# Nanobody substitutions against a DUF2187 domain

A phenylalanine sits on a strand of the target site, with an arginine and an isoleucine on other strands and a polar, proline-containing loop alongside. The target is a DUF2187 domain-containing protein from Erysipelotrichaceae, possibly one domain of it, and the binder is a nanobody. All structures, gains, losses and ties here are computed, not measured.

Target: MAKQFNVGDTVYFISSSVFVRKATVIRAASGFVTIKFDTNNGNDGPSGIRVRESKVYHTEKEANDVVQINKSRQQNSRKL

Starting nanobody, the initial lead: QVQLQESGGGLVQAGGSLRLSCTYSGQDFKVDWMGWFRQAPGKERETVATIFWEFGSPQYADAVKGRFTISRDNAKDTVYLEMNSLKPEDTAVYYCASRSFSGRTLGPWNWGQGTQVTVSS

Co-folded model of the target and the binder:
Amino acid sequence: MAKQFNVGDTVYFISSSVFVRKATVIRAASGFVTIKFDTNNGNDGPSGIRVRESKVYHTEKEANDVVQINKSRQQNSRKL
Amino acid sequence: QVQLQESGGGLVQAGGSLRLSCTYSGQDFKVDWMGWFRQAPGKERETVATIFWEFGSPQYADAVKGRFTISRDNAKDTVYLEMNSLKPEDTAVYYCASRSFSGRTLGPWNWGQGTQVTVSS
Repeated sequence: MAKQFNVGDTVYFISSSVFVRKATVIRAASGFVTIKFDTNNGNDGPSGIRVRESKVYHTEKEANDVVQINKSRQQNSRKL
Repeated sequence: QVQLQESGGGLVQAGGSLRLSCTYSGQDFKVDWMGWFRQAPGKERETVATIFWEFGSPQYADAVKGRFTISRDNAKDTVYLEMNSLKPEDTAVYYCASRSFSGRTLGPWNWGQGTQVTVSS
């Protein structure tokens, strides 16, 4: 299943396996996207990262579902 | 609370080099971004270079690409700015800064005290 991303799309990135971050696609090419994170003060200069398309999600719900899977894996590891 | 300590500024002739260092400290503080900014007298503070901490991914302002390198030493909680081929236009107070995500968005920059870099012709 190929993901399609366009410049200007809102996407969701998971940092540290469990934190959903909101970002905007500013470049998309060759299976990668460059995303810029939203800020609270707007004067932050360059802050985009280039990641594989598989690292971003089209909706917050998709990202949250992945976070739940990651959290379940962490819980099971602690019990072992 | 995070504390940032810059060092390495000074006076250098055009064409010269300097290495700035910034060490961050603080219990329970998570750094998501670090960067170097600069402000010349009468001008707005501008971005020089930033680094996304989780990946170590750098970004540069156009004016410094090819001359400056930002890097990190995660074991020492330190970010560096290697400045080469310095020009008088690079004269400014250089600030180290850090920021963390606040929920889904990036929070505000936390600023260091700054270190003066003066490049003479």

Numbering is sequential along each chain and follows no antibody scheme. Substitutions are always in the binder.

## 1. Q59Y/F101Q

In CDR2, Q59 hydrogen-bonds to the backbone of target G48. In CDR3, F101 lies against target R21 and F37. The Q59Y/F101Q mutant is predicted to be a far weaker binder than the current lead. It has no reliable pose, and either the lost amide or the lost ring could be responsible.

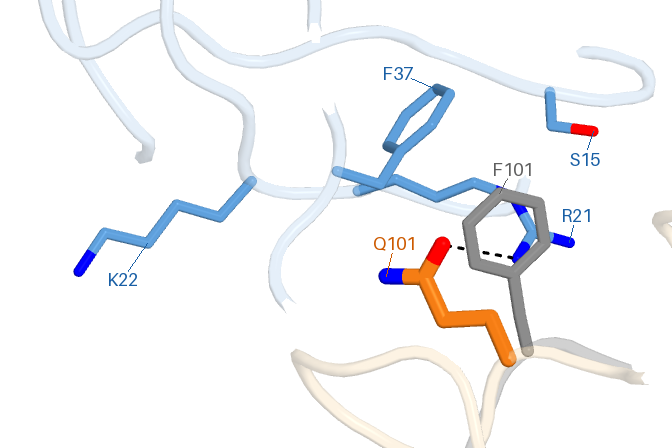
F101Q near target S15, R21, K22 and F37, with the old side chain gray, the new one orange and target residues blue. Only one of the repeated predictions is pictured each time, with dashes for its possible hydrogen bonds; the text follows the consensus of the predictions, so the two can differ.

## 2. F52D

F52D replaces a CDR2 ring that rests on target F13 and I49. The computed result is a large loss relative to the current lead. The mutant cannot be placed with confidence, probably because a short, charged side chain covers this hydrophobic patch poorly and is costly to bury.

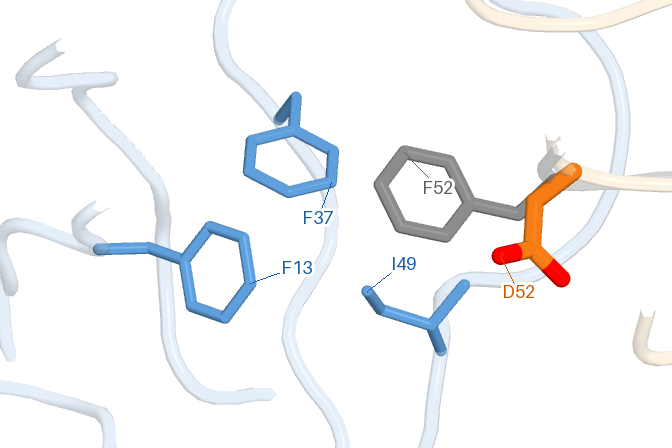
F52D near target F13, F37 and I49.

## 3. F101R

After F101R, which changes only the ring touching target R21 and F37, the binder is expected to bind much more loosely. No dependable pose emerges. Arginine would bring like charge toward target R21, but losing the ring's fit may be enough by itself.

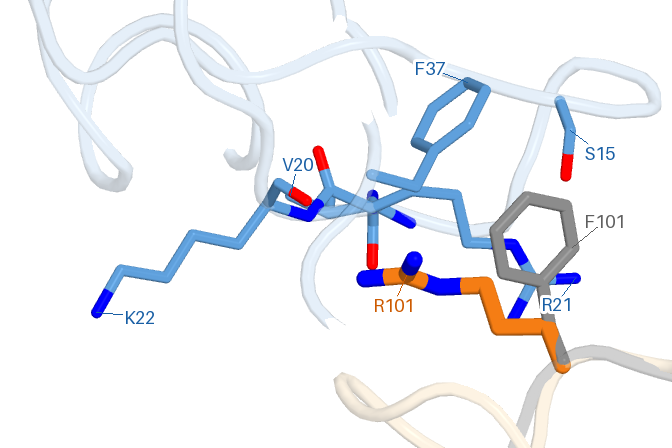
F101R laid onto the earlier design's pose, near target V20, R21, K22 and F37.

## 4. S57Q

S57 in CDR2 has no lasting target contact. With S57Q in place, the target is predicted to be engaged better than by the current lead. Q57 touches target I49 and hydrogen-bonds to the backbone of target R50, so the longer polar side chain seems to span a gap that serine cannot. This mutant becomes the lead.

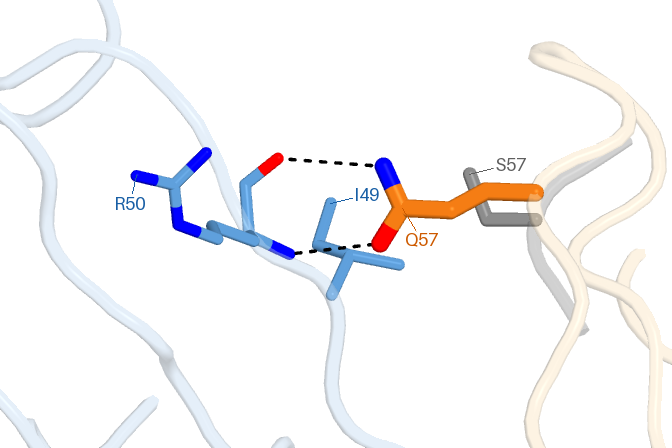
S57Q beside target I49 and R50.

## 5. S102N

S102 in CDR3 only grazes target N40. The S102N mutant is modelled as about equal to the current lead. N102 makes no steady contact, suggesting that neither small polar residue contributes much. S102 stays.

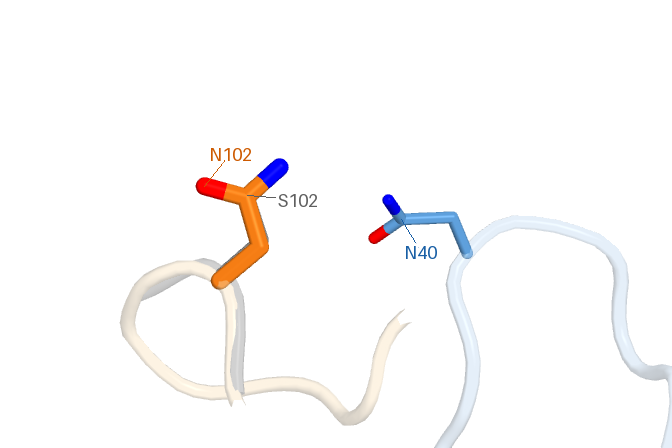
S102N near target N40.

## 6. W33L/Q57Y/Q59L

W33 in CDR1 covers target F37, S47, G48 and I49. Q57 touches target I49 and bonds to the R50 backbone, while Q59 bonds to the target G48 backbone. For W33L/Q57Y/Q59L, the prediction is a loss relative to the current lead.

Y57 lies against target F32 and R52, hydrogen-bonding to R52 and, through its backbone, to R50. L59 touches target G48 and R50, and binder F55 gains target K55. However, L33 retains only target I49, and L59 cannot supply the amide's bond. Binder E54 also loses its contact with target S15, and binder R104 its backbone bond to target K22. These losses apparently outweigh the additions.

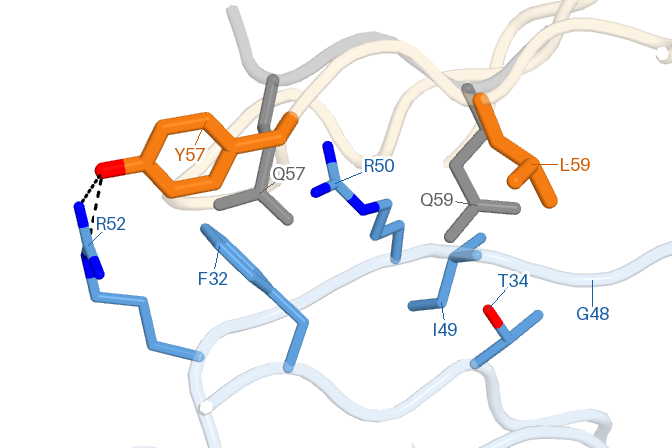
Q57Y and Q59L near target F32, G48, I49, R50 and R52, with the old binder laid onto the new pose.

## 7. R104T

R104 in CDR3 touches target V20, forms a salt bridge with target E60 and pairs backbone to backbone with target K22. After R104T, the binder is predicted to bind about as before. T104 gives up the salt bridge, touches target R21 and keeps the K22 bond, so the main chain seems to matter more than the charge. The lead is unchanged.

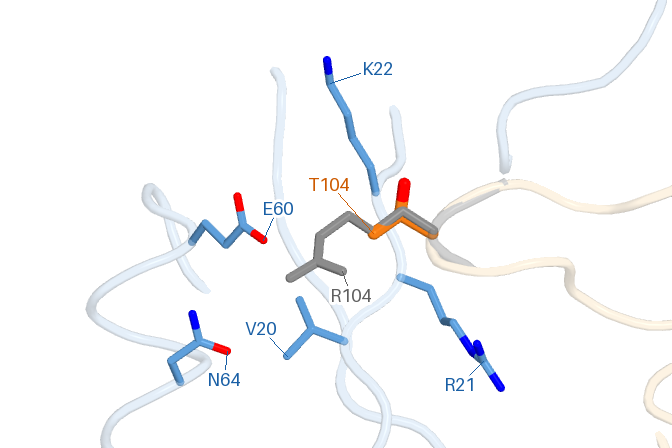
R104T near target V20, R21, K22 and E60.

## 8. F52M/L106F

F52 contacts target F13 and I49. L106 in CDR3 sits against target F37 and S47 and makes backbone bonds with target D38 and N40. With F52M/L106F in place, predicted engagement is far worse than for the current lead, and the pose is unresolved. Both substitutions are hydrophobic, so shape may be the problem at either position.

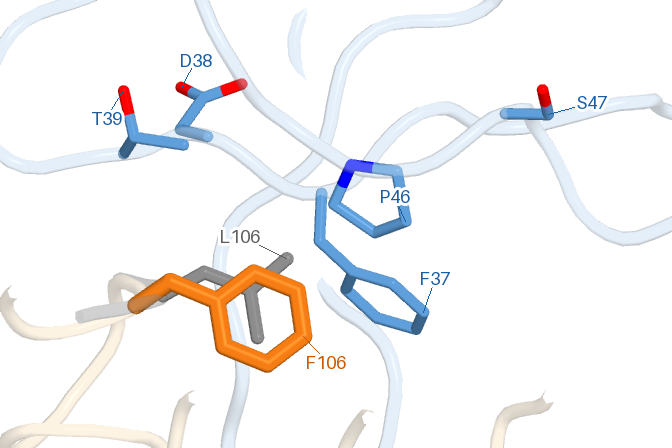
L106F near target F37, D38, T39 and S47.

## 9. E54F/Q59I

E54 in CDR2 touches target S15 and hydrogen-bonds to the target S16 backbone, while Q59 bonds to the target G48 backbone. The E54F/Q59I mutant is expected to be much the weaker binder. No trustworthy pose is found. Neither new side chain can replace those hydrogen bonds, which may explain the drop.

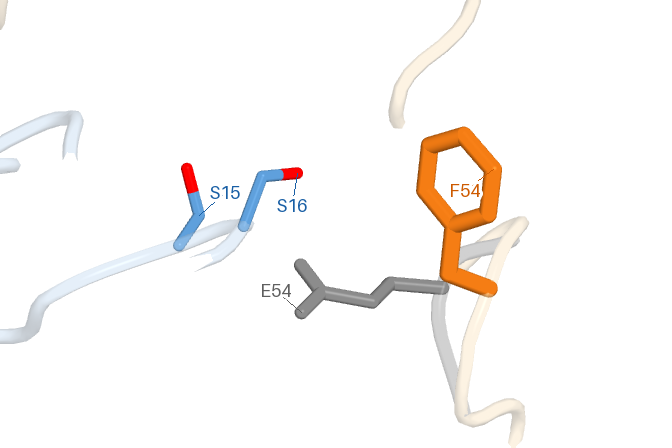
E54F laid onto the earlier design's pose, beside target S15 and S16.

## 10. F52R/R104H

F52 covers target F13 and I49, and R104 meets target V20, K22 and E60. Modelling F52R/R104H gives a large loss relative to the current lead, with no settled pose. Since position 104 tolerates threonine, the charge introduced over the hydrophobic patch is the likelier cause, though histidine is not tested alone.

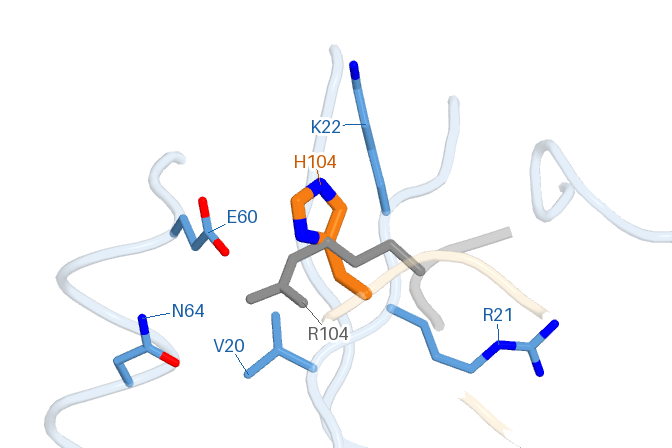
R104H near target V20, R21, K22 and E60.

## 11. F52W/F55N/L106F

In CDR2, F52 touches target F13 and I49, and F55 touches target F13 and V51. L106 rests against target F37 and S47. After F52W/F55N/L106F, the binder is expected to bind far more loosely.

W52 contacts target F37 and I49, and N55 has no steady partner, so neither covers target F13. F106 keeps the backbone bonds but trades target S47 for T39. Binder E54 and Q57 lose their contacts with target S15 and I49, respectively. Uncovering the hydrophobic patch plausibly contributes to the loss.

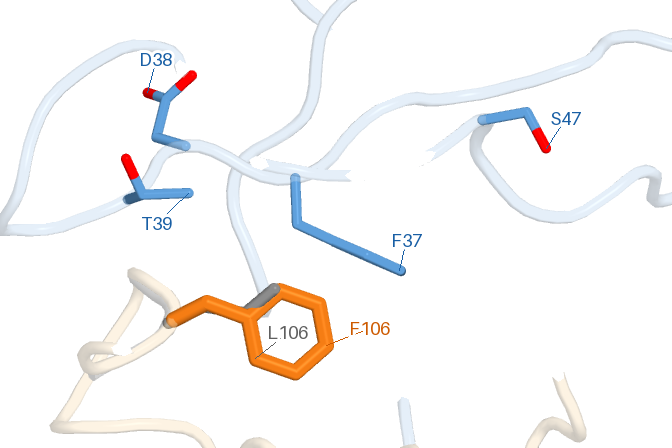
L106F beside target F37, D38, T39 and S47.

## 12. F101L/L106F/P108L

F101 and L106 both contact target F37, while P108, also in CDR3, only brushes target N41. With F101L/L106F/P108L in place, the target is predicted to be engaged far worse than by the current lead. The pose is too uncertain to interpret, though exchanging ring and branched side chains may spoil the fit around target F37.

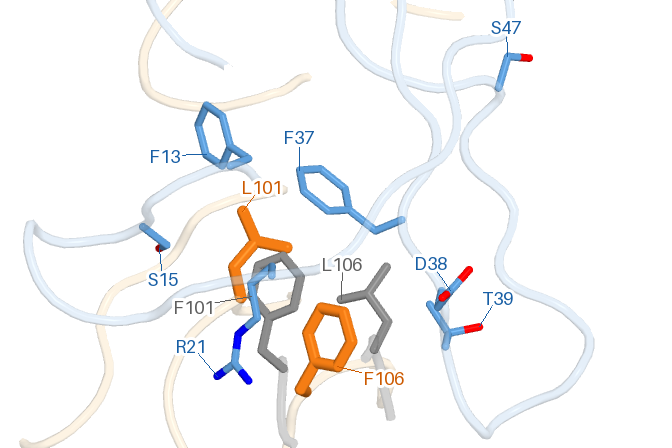
F101L and L106F near target R21, F37, T39 and S47.

## 13. D28T/W33F/R104T

D28 in CDR1 has no stable target contact. W33 spans target F37 and S47 to I49, and R104 meets target V20, K22 and E60. The D28T/W33F/R104T mutant is predicted to be a stronger binder than the current lead.

T28 still has no partner, F33 keeps target F37, S47 and G48, and T104 touches target V20 and R21 while retaining the K22 bond. R104T is neutral alone, which points to the CDR1 changes or the combination, but the contacts do not explain the gain. All three substitutions carry forward.

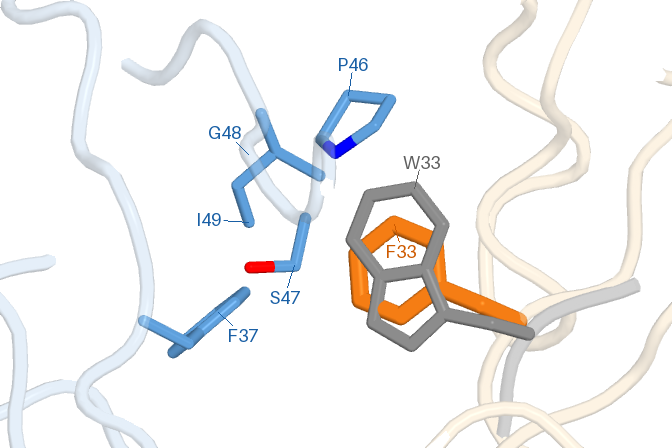
W33F against target F37, S47, G48 and I49.

## 14. F101L/L106Y

F101 touches target R21 and F37. L106 touches target F37 and S47 and has a backbone bond to target D38. For F101L/L106Y, the computed result is a large loss relative to the current lead.

L101 reaches only target R21. Y106 hydrogen-bonds to that arginine and contacts target F37 and T39, but loses target S47 and the D38 bond. A bulkier residue at 106 apparently cannot make up for the original pair's fit.

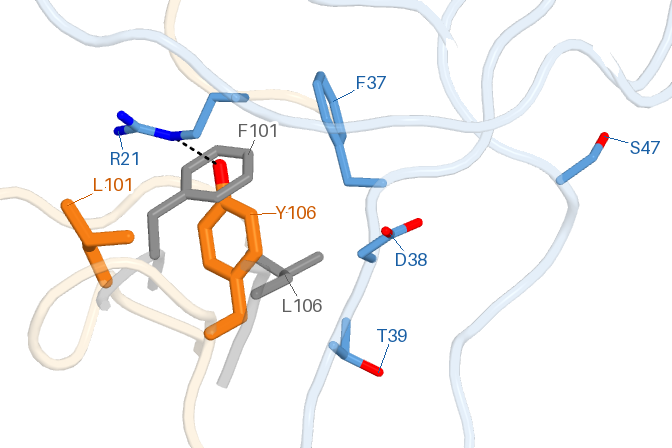
F101L and L106Y near target R21, F37, D38, T39 and S47.

## 15. T50A/P58A

In CDR2, T50 makes only glancing contact with target P46, and P58 has no steady partner. After T50A/P58A, the binder is predicted to bind more tightly.

A50 and binder W109 now rest against target P46, binder R99 hydrogen-bonds to its backbone, and binder Q57 adds contact with target R50. A58 stays out of contact. A smaller residue at 50 may let the target's proline settle closer, while removing P58 may relax the binder backbone, but the two effects are not separated. This mutant becomes the lead.

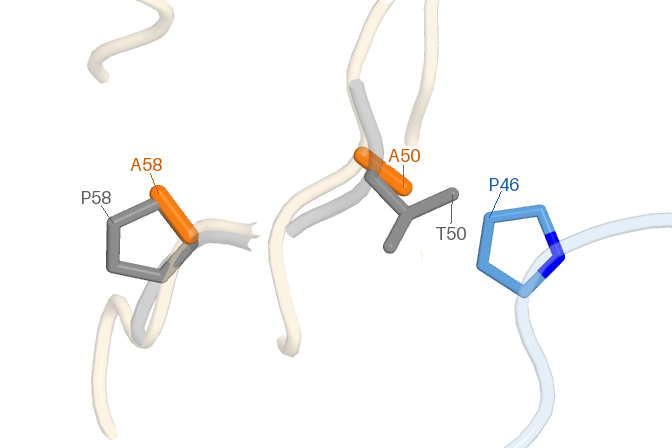
T50A and P58A, with target P46.

## 16. E54D/F101Y/T104P

E54 touches target S15 and bonds to the S16 backbone, F101 contacts target R21 and F37, and T104 pairs with the target K22 backbone. With E54D/F101Y/T104P in place, predicted engagement is far worse than for the current lead, and no credible pose results. Aspartate shortens the reach, tyrosine adds a hydroxyl to accommodate, and proline removes a backbone NH. Any of these could be responsible.

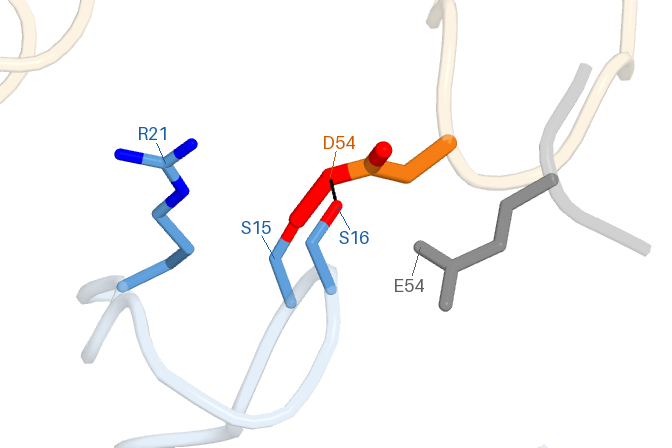
E54D near target S15, S16 and R21.

## The final design

The best design is mutant 15, carrying D28T/W33F/T50A/S57Q/P58A/R104T. It is predicted to bind far better than the start, with moderate confidence in the modelled interface.

Final sequence: QVQLQESGGGLVQAGGSLRLSCTYSGQTFKVDFMGWFRQAPGKERETVAAIFWEFGQAQYADAVKGRFTISRDNAKDTVYLEMNSLKPEDTAVYYCASRSFSGTTLGPWNWGQGTQVTVSS

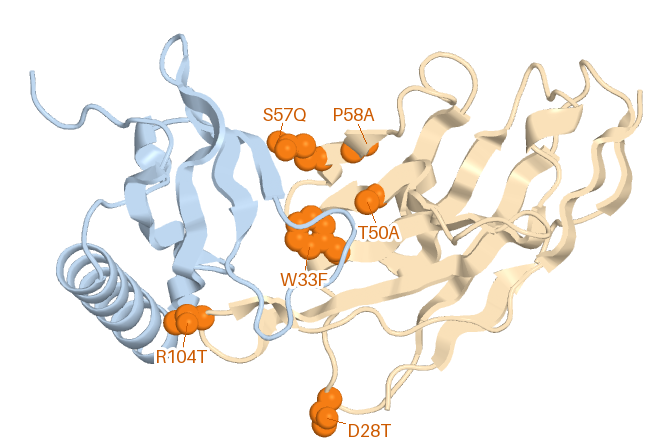
The final complex, with the target pale blue, the binder pale orange and side chains that differ from the start as orange spheres.

## What this target wants

The predictions favor closely fitted hydrophobic side chains over the target's strands: binder F52 and F55 on target F13, I49 and V51, and binder F33, F101 and L106 around target F37. The evidence is most direct for F52 and F101, where single charged substitutions cause large predicted losses. Larger rings at 106 also fare badly, though always alongside other changes.

Around that core, the predictions favor polar side chains long enough to reach the target backbone: binder E54 to S16, Q57 to R50 and Q59 to G48. Only Q57 has its benefit isolated. Target P46 appears to suit a small residue at binder position 50, with binder R99 and W109 close by.

CDR3's backbone bonds to target K22 and D38 look worth preserving, while the salt bridge to target E60 appears dispensable. The predictions argue against placing charge on the hydrophobic patches, trading backbone hydrogen bonds for nonpolar bulk, or assuming that one hydrophobic shape can stand in for another.